# Nanobody substitutions against a RelE/ParE family toxin

The starting design was a 112-residue nanobody set against a bacterial RelE/ParE family toxin from a type II toxin-antitoxin system.

Target: MVFIETSVFTRQIIELLDDDEYQALQTELMINPAKGDLIKEGGGIRKVRCAAKGKGKSGGIRVIYYWLCEDGQILMLLAYPKSAQDNLTDQQTAVLRNLVKDLSHHGSHLVR

Starting nanobody: EVQLVESGGGLVQAGGSLRLSCVASGIDLSNATIAWYRQPPGNERDWVATINPEKTKYADSVKGRFTVSRDNAKNTLYLQMNSLEPEDTATYYCWDILLSIWGQGTLVTVSS

Here is the predicted structure of the unmutated complex.
Amino acid sequence: MVFIETSVFTRQIIELLDDDEYQALQTELMINPAKGDLIKEGGGIRKVRCAAKGKGKSGGIRVIYYWLCEDGQILMLLAYPKSAQDNLTDQQTAVLRNLVKDLSHHGSHLVR
Amino acid sequence: EVQLVESGGGLVQAGGSLRLSCVASGIDLSNATIAWYRQPPGNERDWVATINPEKTKYADSVKGRFTVSRDNAKNTLYLQMNSLEPEDTATYYCWDILLSIWGQGTLVTVSS
Repeated sequence: MVFIETSVFTRQIIELLDDDEYQALQTELMINPAKGDLIKEGGGIRKVRCAAKGKGKSGGIRVIYYWLCEDGQILMLLAYPKSAQDNLTDQQTAVLRNLVKDLSHHGSHLVR
Repeated sequence: EVQLVESGGGLVQAGGSLRLSCVASGIDLSNATIAWYRQPPGNERDWVATINPEKTKYADSVKGRFTVSRDNAKNTLYLQMNSLEPEDTATYYCWDILLSIWGQGTLVTVSS
């Protein structure tokens, strides 16, 4: 299982989770890549909830990802605090759906 | 290039009011999800409020005292802060969730 991060996700996750918390999230997704709920009209993107207690108890975060099961890859797309927003807007969903189309076409080449 | 620029901070007495501005360039705020955060001296950033086309949401600590509004013609977000308390002293930032970009911040100091 390979994790591929967008540059946006990389900047966000550093601020939201400590290393141990992020490793735990990755382990959960390796065991069950379908853990997150499918986002309506998201083209296969999923939302998973994650506790974030190591960085000042900021509460929960939301992680948006896409599982390329045929390639054994997980695209980590976006992370944000639950306090700021729970669900994606329709426009955010459309942006991420289009990004997933592009990344899945080039999935193994996009690390940032 | 996308930028968010905060302004309107300053020194104010407890019980006073300020209005902060967040001017965006390179993105259209009418459809964006933007959050206000604040960083008290020596502390982590705290969520204050979020606005998107569907709704506005406030942290409990500021509810009823702070109001977020948007002027789409000026591509500007406002944070009206009333009944200010010394605990509101912080650098205030606006933040775009999808692009993960921050403004430079504007300092608000509330004296007792």

All structures and binding outcomes here were computed, and no affinity was measured. Numbering is sequential along each chain rather than following an antibody scheme.

The nanobody's CDR3 lay between the target helix bearing Arg11 and Gln12, the strand bearing Leu78 and Tyr80, and the helix bearing Gln92 and Val95. CDR1, CDR2 and framework Trp47 met the target stretch from Ser83 to Gln92. Each round altered the current lead and was compared with it.

## Round 1: leucine 99 to threonine

Changing CDR3 leucine 99 to threonine raised predicted affinity. Both residues hydrogen-bonded to target Arg11 through their backbone, while binder Ile97 lost its packing on target Ala84. The contacts did not explain the gain, though a small polar side chain may have suited a spot where leucine had little to pack against. Thr99 was kept.

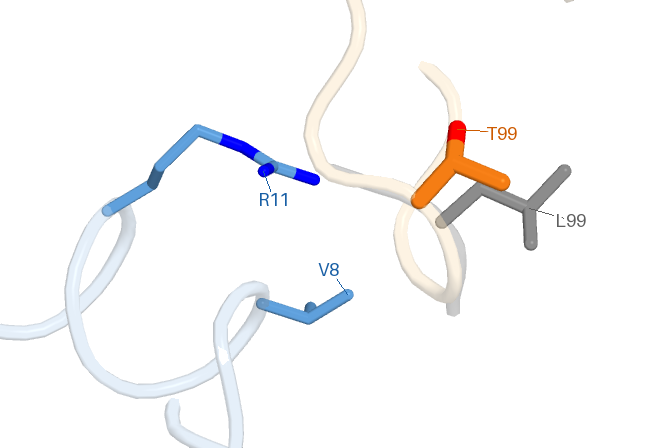
Leucine 99 to threonine near target Val8 and Arg11, with the old side chain gray, the new one orange and target residues blue. The close-ups each come from a single predicted structure, whose polar contacts are dashed; the text goes by what most predictions agree on, which may be fewer bonds.

## Round 2: asparagine 31 to methionine, threonine 50 to leucine, proline 53 to serine

Together, asparagine 31 to methionine in CDR1 and threonine 50 to leucine and proline 53 to serine in CDR2 gave a large predicted loss, with no reliable placement on the target. Binder Asn31 had hydrogen-bonded to target Gln91, and Thr50 to the backbone of target Ala84; Pro53 had no stable contact. Losing polar partners may have mattered, but no single substitution could be blamed.

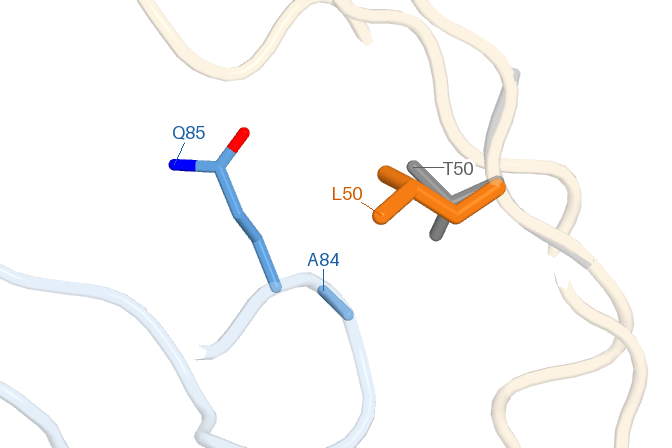
Threonine 50 to leucine, overlaid on the earlier pose beside target Ala84 and Gln85.

## Round 3: leucine 98 to arginine

With CDR3 leucine 98 changed to arginine, predicted affinity fell sharply and the binding mode became uncertain. Leucine had rested against target Leu78 and Gln92, where a long, charged side chain was probably costly to bury.

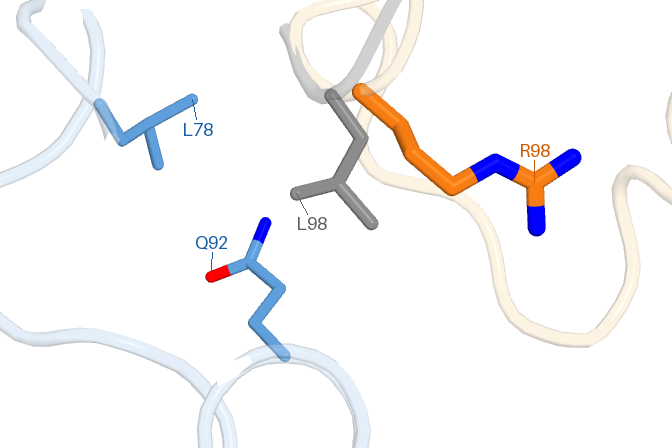
Leucine 98 to arginine, overlaid on the earlier pose beside target Leu78 and Gln92.

## Round 4: serine 100 to asparagine

Serine 100 to asparagine, in CDR3, ranked higher and was carried forward. Both residues lay against target Gln12, whose polar side chain plausibly suited the larger amide. Binder Leu98 gained packing on target Leu96, while the hydrogen bonds from binder Thr33 to target Gln92 and binder Thr99 to target Arg11 disappeared, leaving the source of the gain unclear.

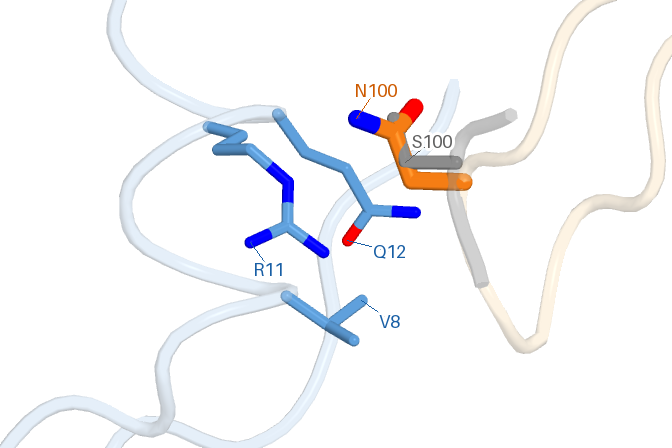
Serine 100 to asparagine with target Val8, Arg11 and Gln12.

## Round 5: leucine 98 to isoleucine

Leucine 98 to isoleucine was computed to be strongly unfavorable, yielding no convincing complex. Leucine had nestled against target Gln92, Val95 and Leu96. Isoleucine is just as hydrophobic but branches next to the backbone, so shape was the likely problem.

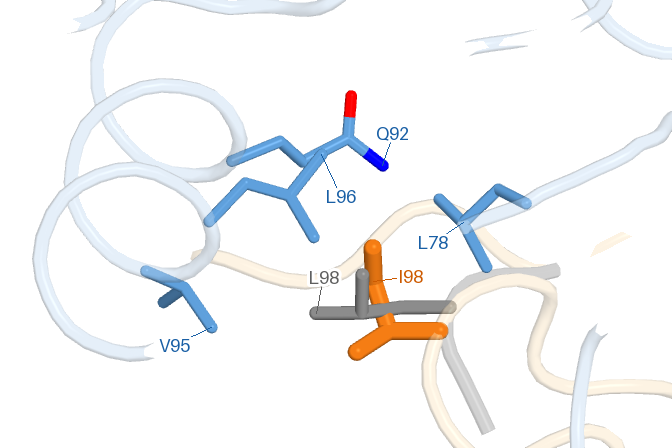
Leucine 98 to isoleucine with target Leu78, Gln92, Val95 and Leu96.

## Round 6: threonine 33 to isoleucine

Changing CDR1 threonine 33 to isoleucine made the design rank far lower, without a well-defined pose. Threonine had only grazed target Gln85, Thr89 and Gln92, but this polar pocket may have had little tolerance for a bulkier side chain lacking a hydroxyl.

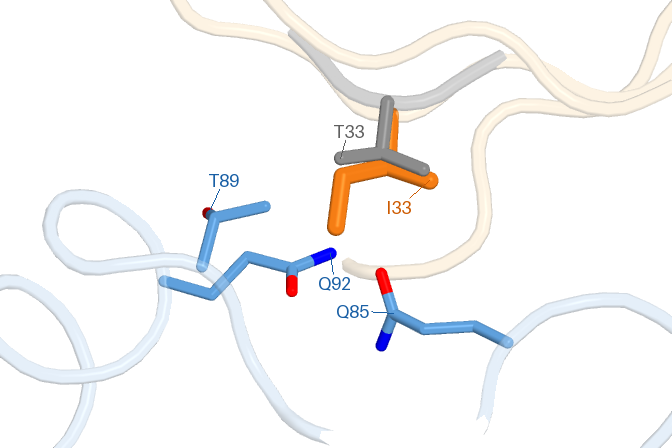
Threonine 33 to isoleucine, overlaid on the earlier pose among target Gln85, Thr89 and Gln92.

## Round 7: leucine 29 to isoleucine, isoleucine 97 to leucine, leucine 98 to methionine

Leucine 29 to isoleucine in CDR1, with isoleucine 97 to leucine and leucine 98 to methionine in CDR3, brought a predicted gain, and all three were kept. Position 29 made no lasting target contact either way. Binder Leu97 retained the backbone hydrogen bond to target Gln12 and packing on Tyr80 and Gln85, and also reached Leu78. Binder Met98 stayed against target Gln92 and Val95 but exchanged Leu96 for Leu78.

Elsewhere, binder Thr33 and Asn52 gained hydrogen bonds to target Gln92 and Gln85, respectively. Binder Glu54 settled against target Thr89, and binder Trp95 left target Pro81. Better coverage of the hydrophobic target Leu78 was a plausible explanation, though the substitutions were not separated.

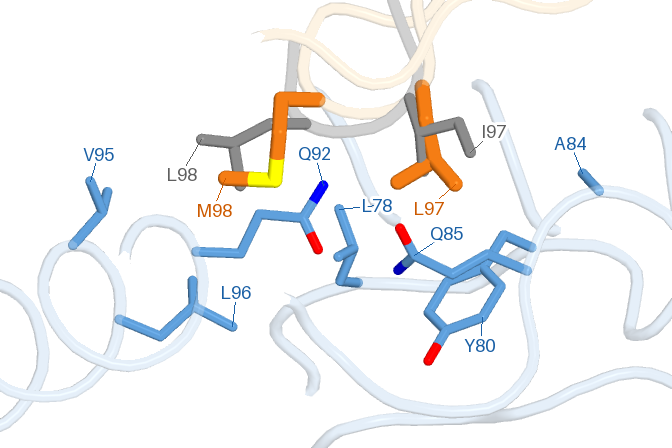
Isoleucine 97 to leucine and leucine 98 to methionine, with target residues including Leu78, Tyr80, Gln92 and Val95.

## Round 8: leucine 97 to valine

Predicted affinity dropped steeply when leucine 97 was changed to valine. The backbone bond to target Gln12 survived, but packing on target Leu78, Tyr80 and Gln85 vanished, suggesting valine was too short. Binder Asn52 also lost its bond to target Gln85, while binder Trp95 traded target Ala84 for Pro81 and Met98 picked up target Leu96.

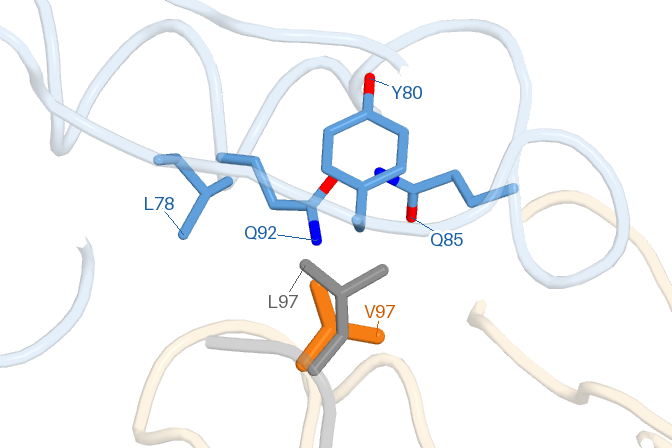
Leucine 97 to valine with target Leu78, Tyr80, Gln85 and Gln92.

## Round 9: asparagine 31 to isoleucine, lysine 55 to glutamate

Asparagine 31 to isoleucine in CDR1 and lysine 55 to glutamate in CDR2 were jointly computed to be favorable, and both entered the current lead. Binder Ile31 leaned on target Gln91 as asparagine had, and binder position 55 had no persistent contact with either charge. The contacts offered no explanation, nor a way to divide the credit.

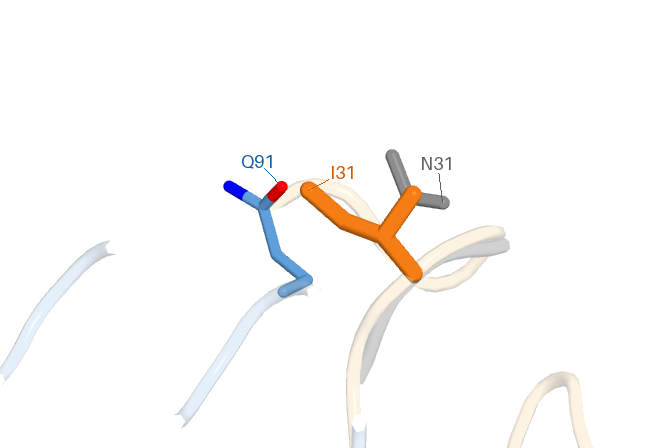
Asparagine 31 to isoleucine beside target Gln91.

## Round 10: isoleucine 31 to valine, leucine 97 to glycine, threonine 99 to serine

Combining isoleucine 31 to valine, leucine 97 to glycine and threonine 99 to serine was expected to reduce affinity greatly, and no dependable pose emerged. These binder positions had engaged target Gln91, the Leu78–Tyr80 patch and Arg11, respectively. Removing the side chain at 97 was the likeliest cause, given the valine result, but it was not isolated.

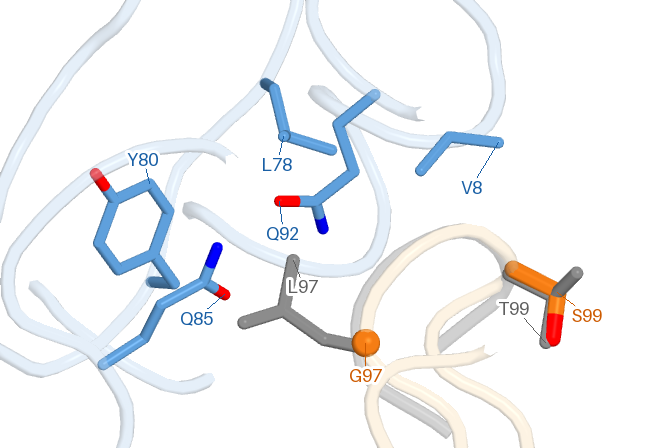
Leucine 97 to glycine and threonine 99 to serine, with target residues including Val8, Leu78 and Tyr80.

## Round 11: threonine 33 to serine, glutamate 54 to asparagine

Threonine 33 to serine, paired with glutamate 54 to asparagine in CDR2, left predicted affinity about level, so the current lead stayed. Binder Ser33 preserved the hydrogen bonds to target Gln85 and Gln92, though not the packing on Gln85. Binder Glu54 had rested on target Thr89 and bonded to the backbone of Asp90, close to that residue's like charge; asparagine merely brushed target Leu88 and Thr89. Relief of repulsion may have offset the lost contacts.

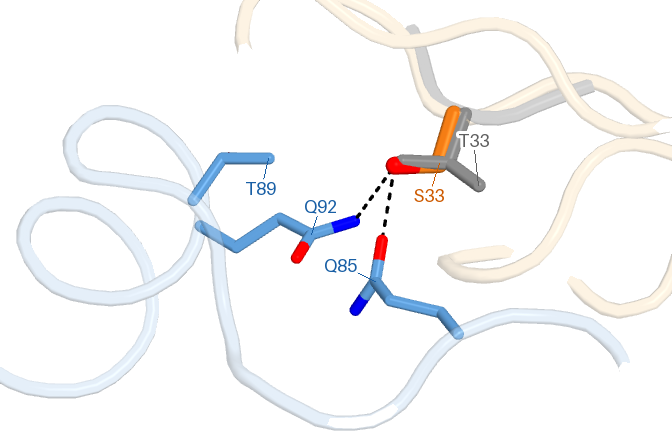
Threonine 33 to serine among target Gln85, Thr89 and Gln92.

## Round 12: threonine 33 to alanine, leucine 97 to glutamine, asparagine 100 to threonine

A large predicted loss followed threonine 33 to alanine, leucine 97 to glutamine and asparagine 100 to threonine, and the complex could not be modelled with confidence. Alanine lacked the hydroxyl that had bonded to target Gln85 and Gln92, and glutamine put an amide where leucine had covered target Leu78 and Tyr80. Binder Asn100 had touched target Gln12 and hydrogen-bonded to Glu15. Any of these changes could have contributed.

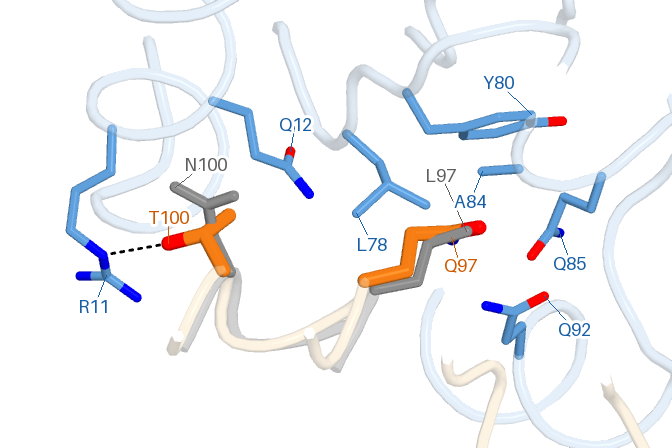
Leucine 97 to glutamine and asparagine 100 to threonine, with target residues including Gln12, Leu78 and Tyr80.

## Round 13: leucine 97 to asparagine

Leucine 97 to asparagine ranked much lower, and its placement was unresolved. Asparagine roughly matches leucine in shape but is polar, suggesting that the surface of target Leu78 and Tyr80 needed hydrophobicity as well as reach.

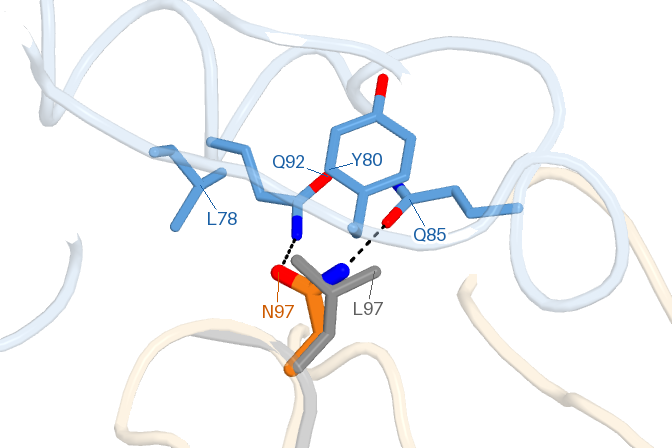
Leucine 97 to asparagine with target Leu78, Tyr80, Gln85 and Gln92.

## Round 14: proline 53 to serine, glutamate 54 to threonine, leucine 97 to serine

Proline 53 to serine, glutamate 54 to threonine and leucine 97 to serine together proved highly unfavorable in the prediction. Binder position 53 still skimmed target Thr89, whereas Thr54 made no stable contact. Binder Ser97 kept the backbone bond to target Gln12 but replaced leucine's packing with hydrogen bonds to target Gln85 and Gln92. Meanwhile, binder Thr33 and Asn52 lost their bonds to Gln85, so serine may have competed with them while leaving the hydrophobic patch uncovered.

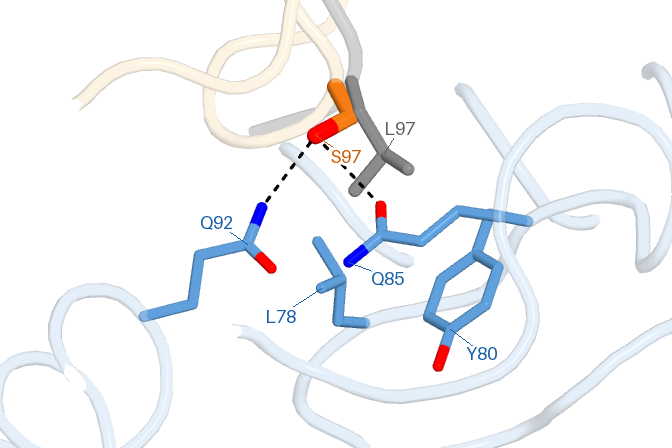
Leucine 97 to serine with target Leu78, Tyr80, Gln85 and Gln92.

## Round 15: asparagine 52 to leucine

Asparagine 52 to leucine, in CDR2, lowered predicted affinity severely and left no trustworthy pose. Asparagine had hydrogen-bonded to target Gln85 while resting on Thr89. Leucine offered similar bulk without the amide, which pointed to a need for polarity here.

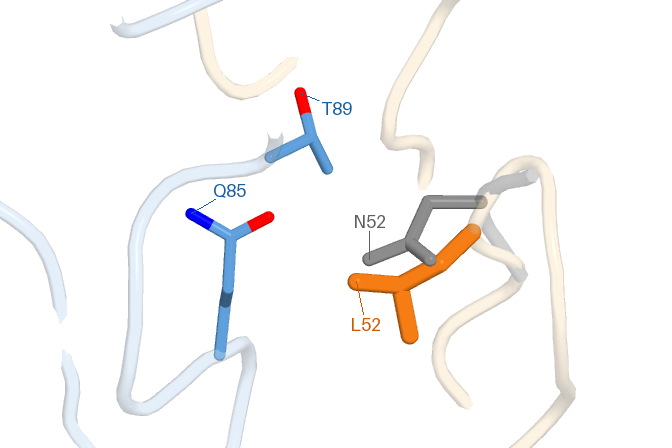
Asparagine 52 to leucine, overlaid on the earlier pose beside target Gln85 and Thr89.

## Round 16: glutamate 54 to histidine, lysine 57 to histidine, threonine 99 to glutamine

Glutamate 54 to histidine and lysine 57 to histidine in CDR2, with threonine 99 to glutamine, ranked far below the current lead. Binder His54 stayed on target Thr89 but lost both the backbone bond and the repulsion with target Asp90. Binder position 57 shifted its hydrogen bond from the backbone of target Ser83 to that of Ala84, and binder Gln99 kept its backbone bond to target Arg11. These modest changes did not readily explain so large a fall.

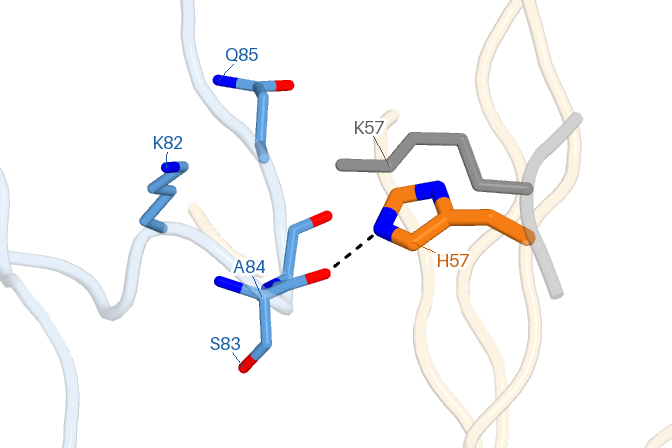
Binder lysine 57 to histidine beside target Lys82, Ser83, Ala84 and Gln85.

## Round 17: threonine 33 to leucine

Threonine 33 to leucine was expected to reduce affinity markedly, and no clear binding mode remained. Leucine could not reproduce threonine's hydrogen bonds to target Gln85 and Gln92 and, like isoleucine, probably crowded them.

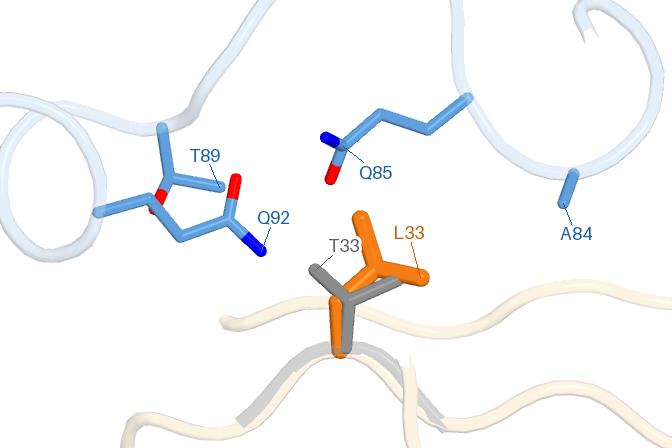
Threonine 33 to leucine, overlaid on the earlier pose among target Ala84, Gln85, Thr89 and Gln92.

## The final design

The best design came from round 9 and carried Ile29, Ile31, Glu55, Leu97, Met98, Thr99 and Asn100. It ranked far above the start, with a confidently predicted interface that also included a salt bridge from framework Asp46 to target Lys57.

Final nanobody: EVQLVESGGGLVQAGGSLRLSCVASGIDISIATIAWYRQPPGNERDWVATINPEETKYADSVKGRFTVSRDNAKNTLYLQMNSLEPEDTATYYCWDLMTNIWGQGTLVTVSS

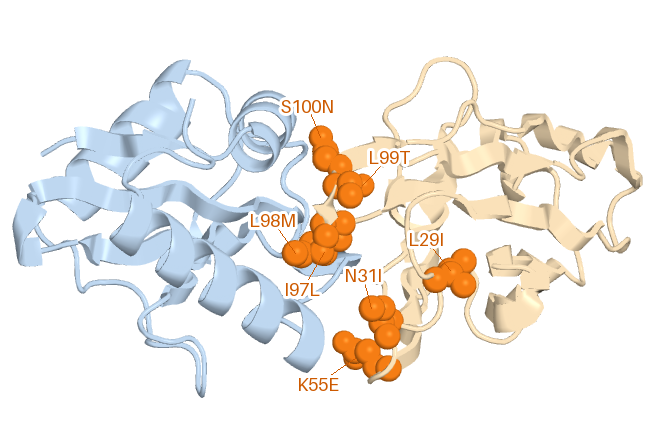
The final complex, with the target pale blue, the binder pale orange and side chains differing from the start as orange spheres.

## What this target wants

The predictions favored a hydrophobic pair at binder positions 97 and 98, covering target Leu78, Tyr80 and Val95. The best design used leucine and methionine. Shorter or polar residues at 97 fared poorly, as did arginine or isoleucine at 98.

Beside this pair, the predictions favored polar partners for target Gln85 and Gln92: a small hydroxyl-bearing residue at binder 33 and asparagine at 52. Bulky hydrophobic residues were best avoided at both. Threonine at binder 99 and asparagine at 100 were preferred along the target helix bearing Arg11, Gln12 and Glu15. Binder Thr50 and Lys57 bonded to the target backbone at Ala84 and Ser83, but were changed only in combinations, so their individual importance remained uncertain.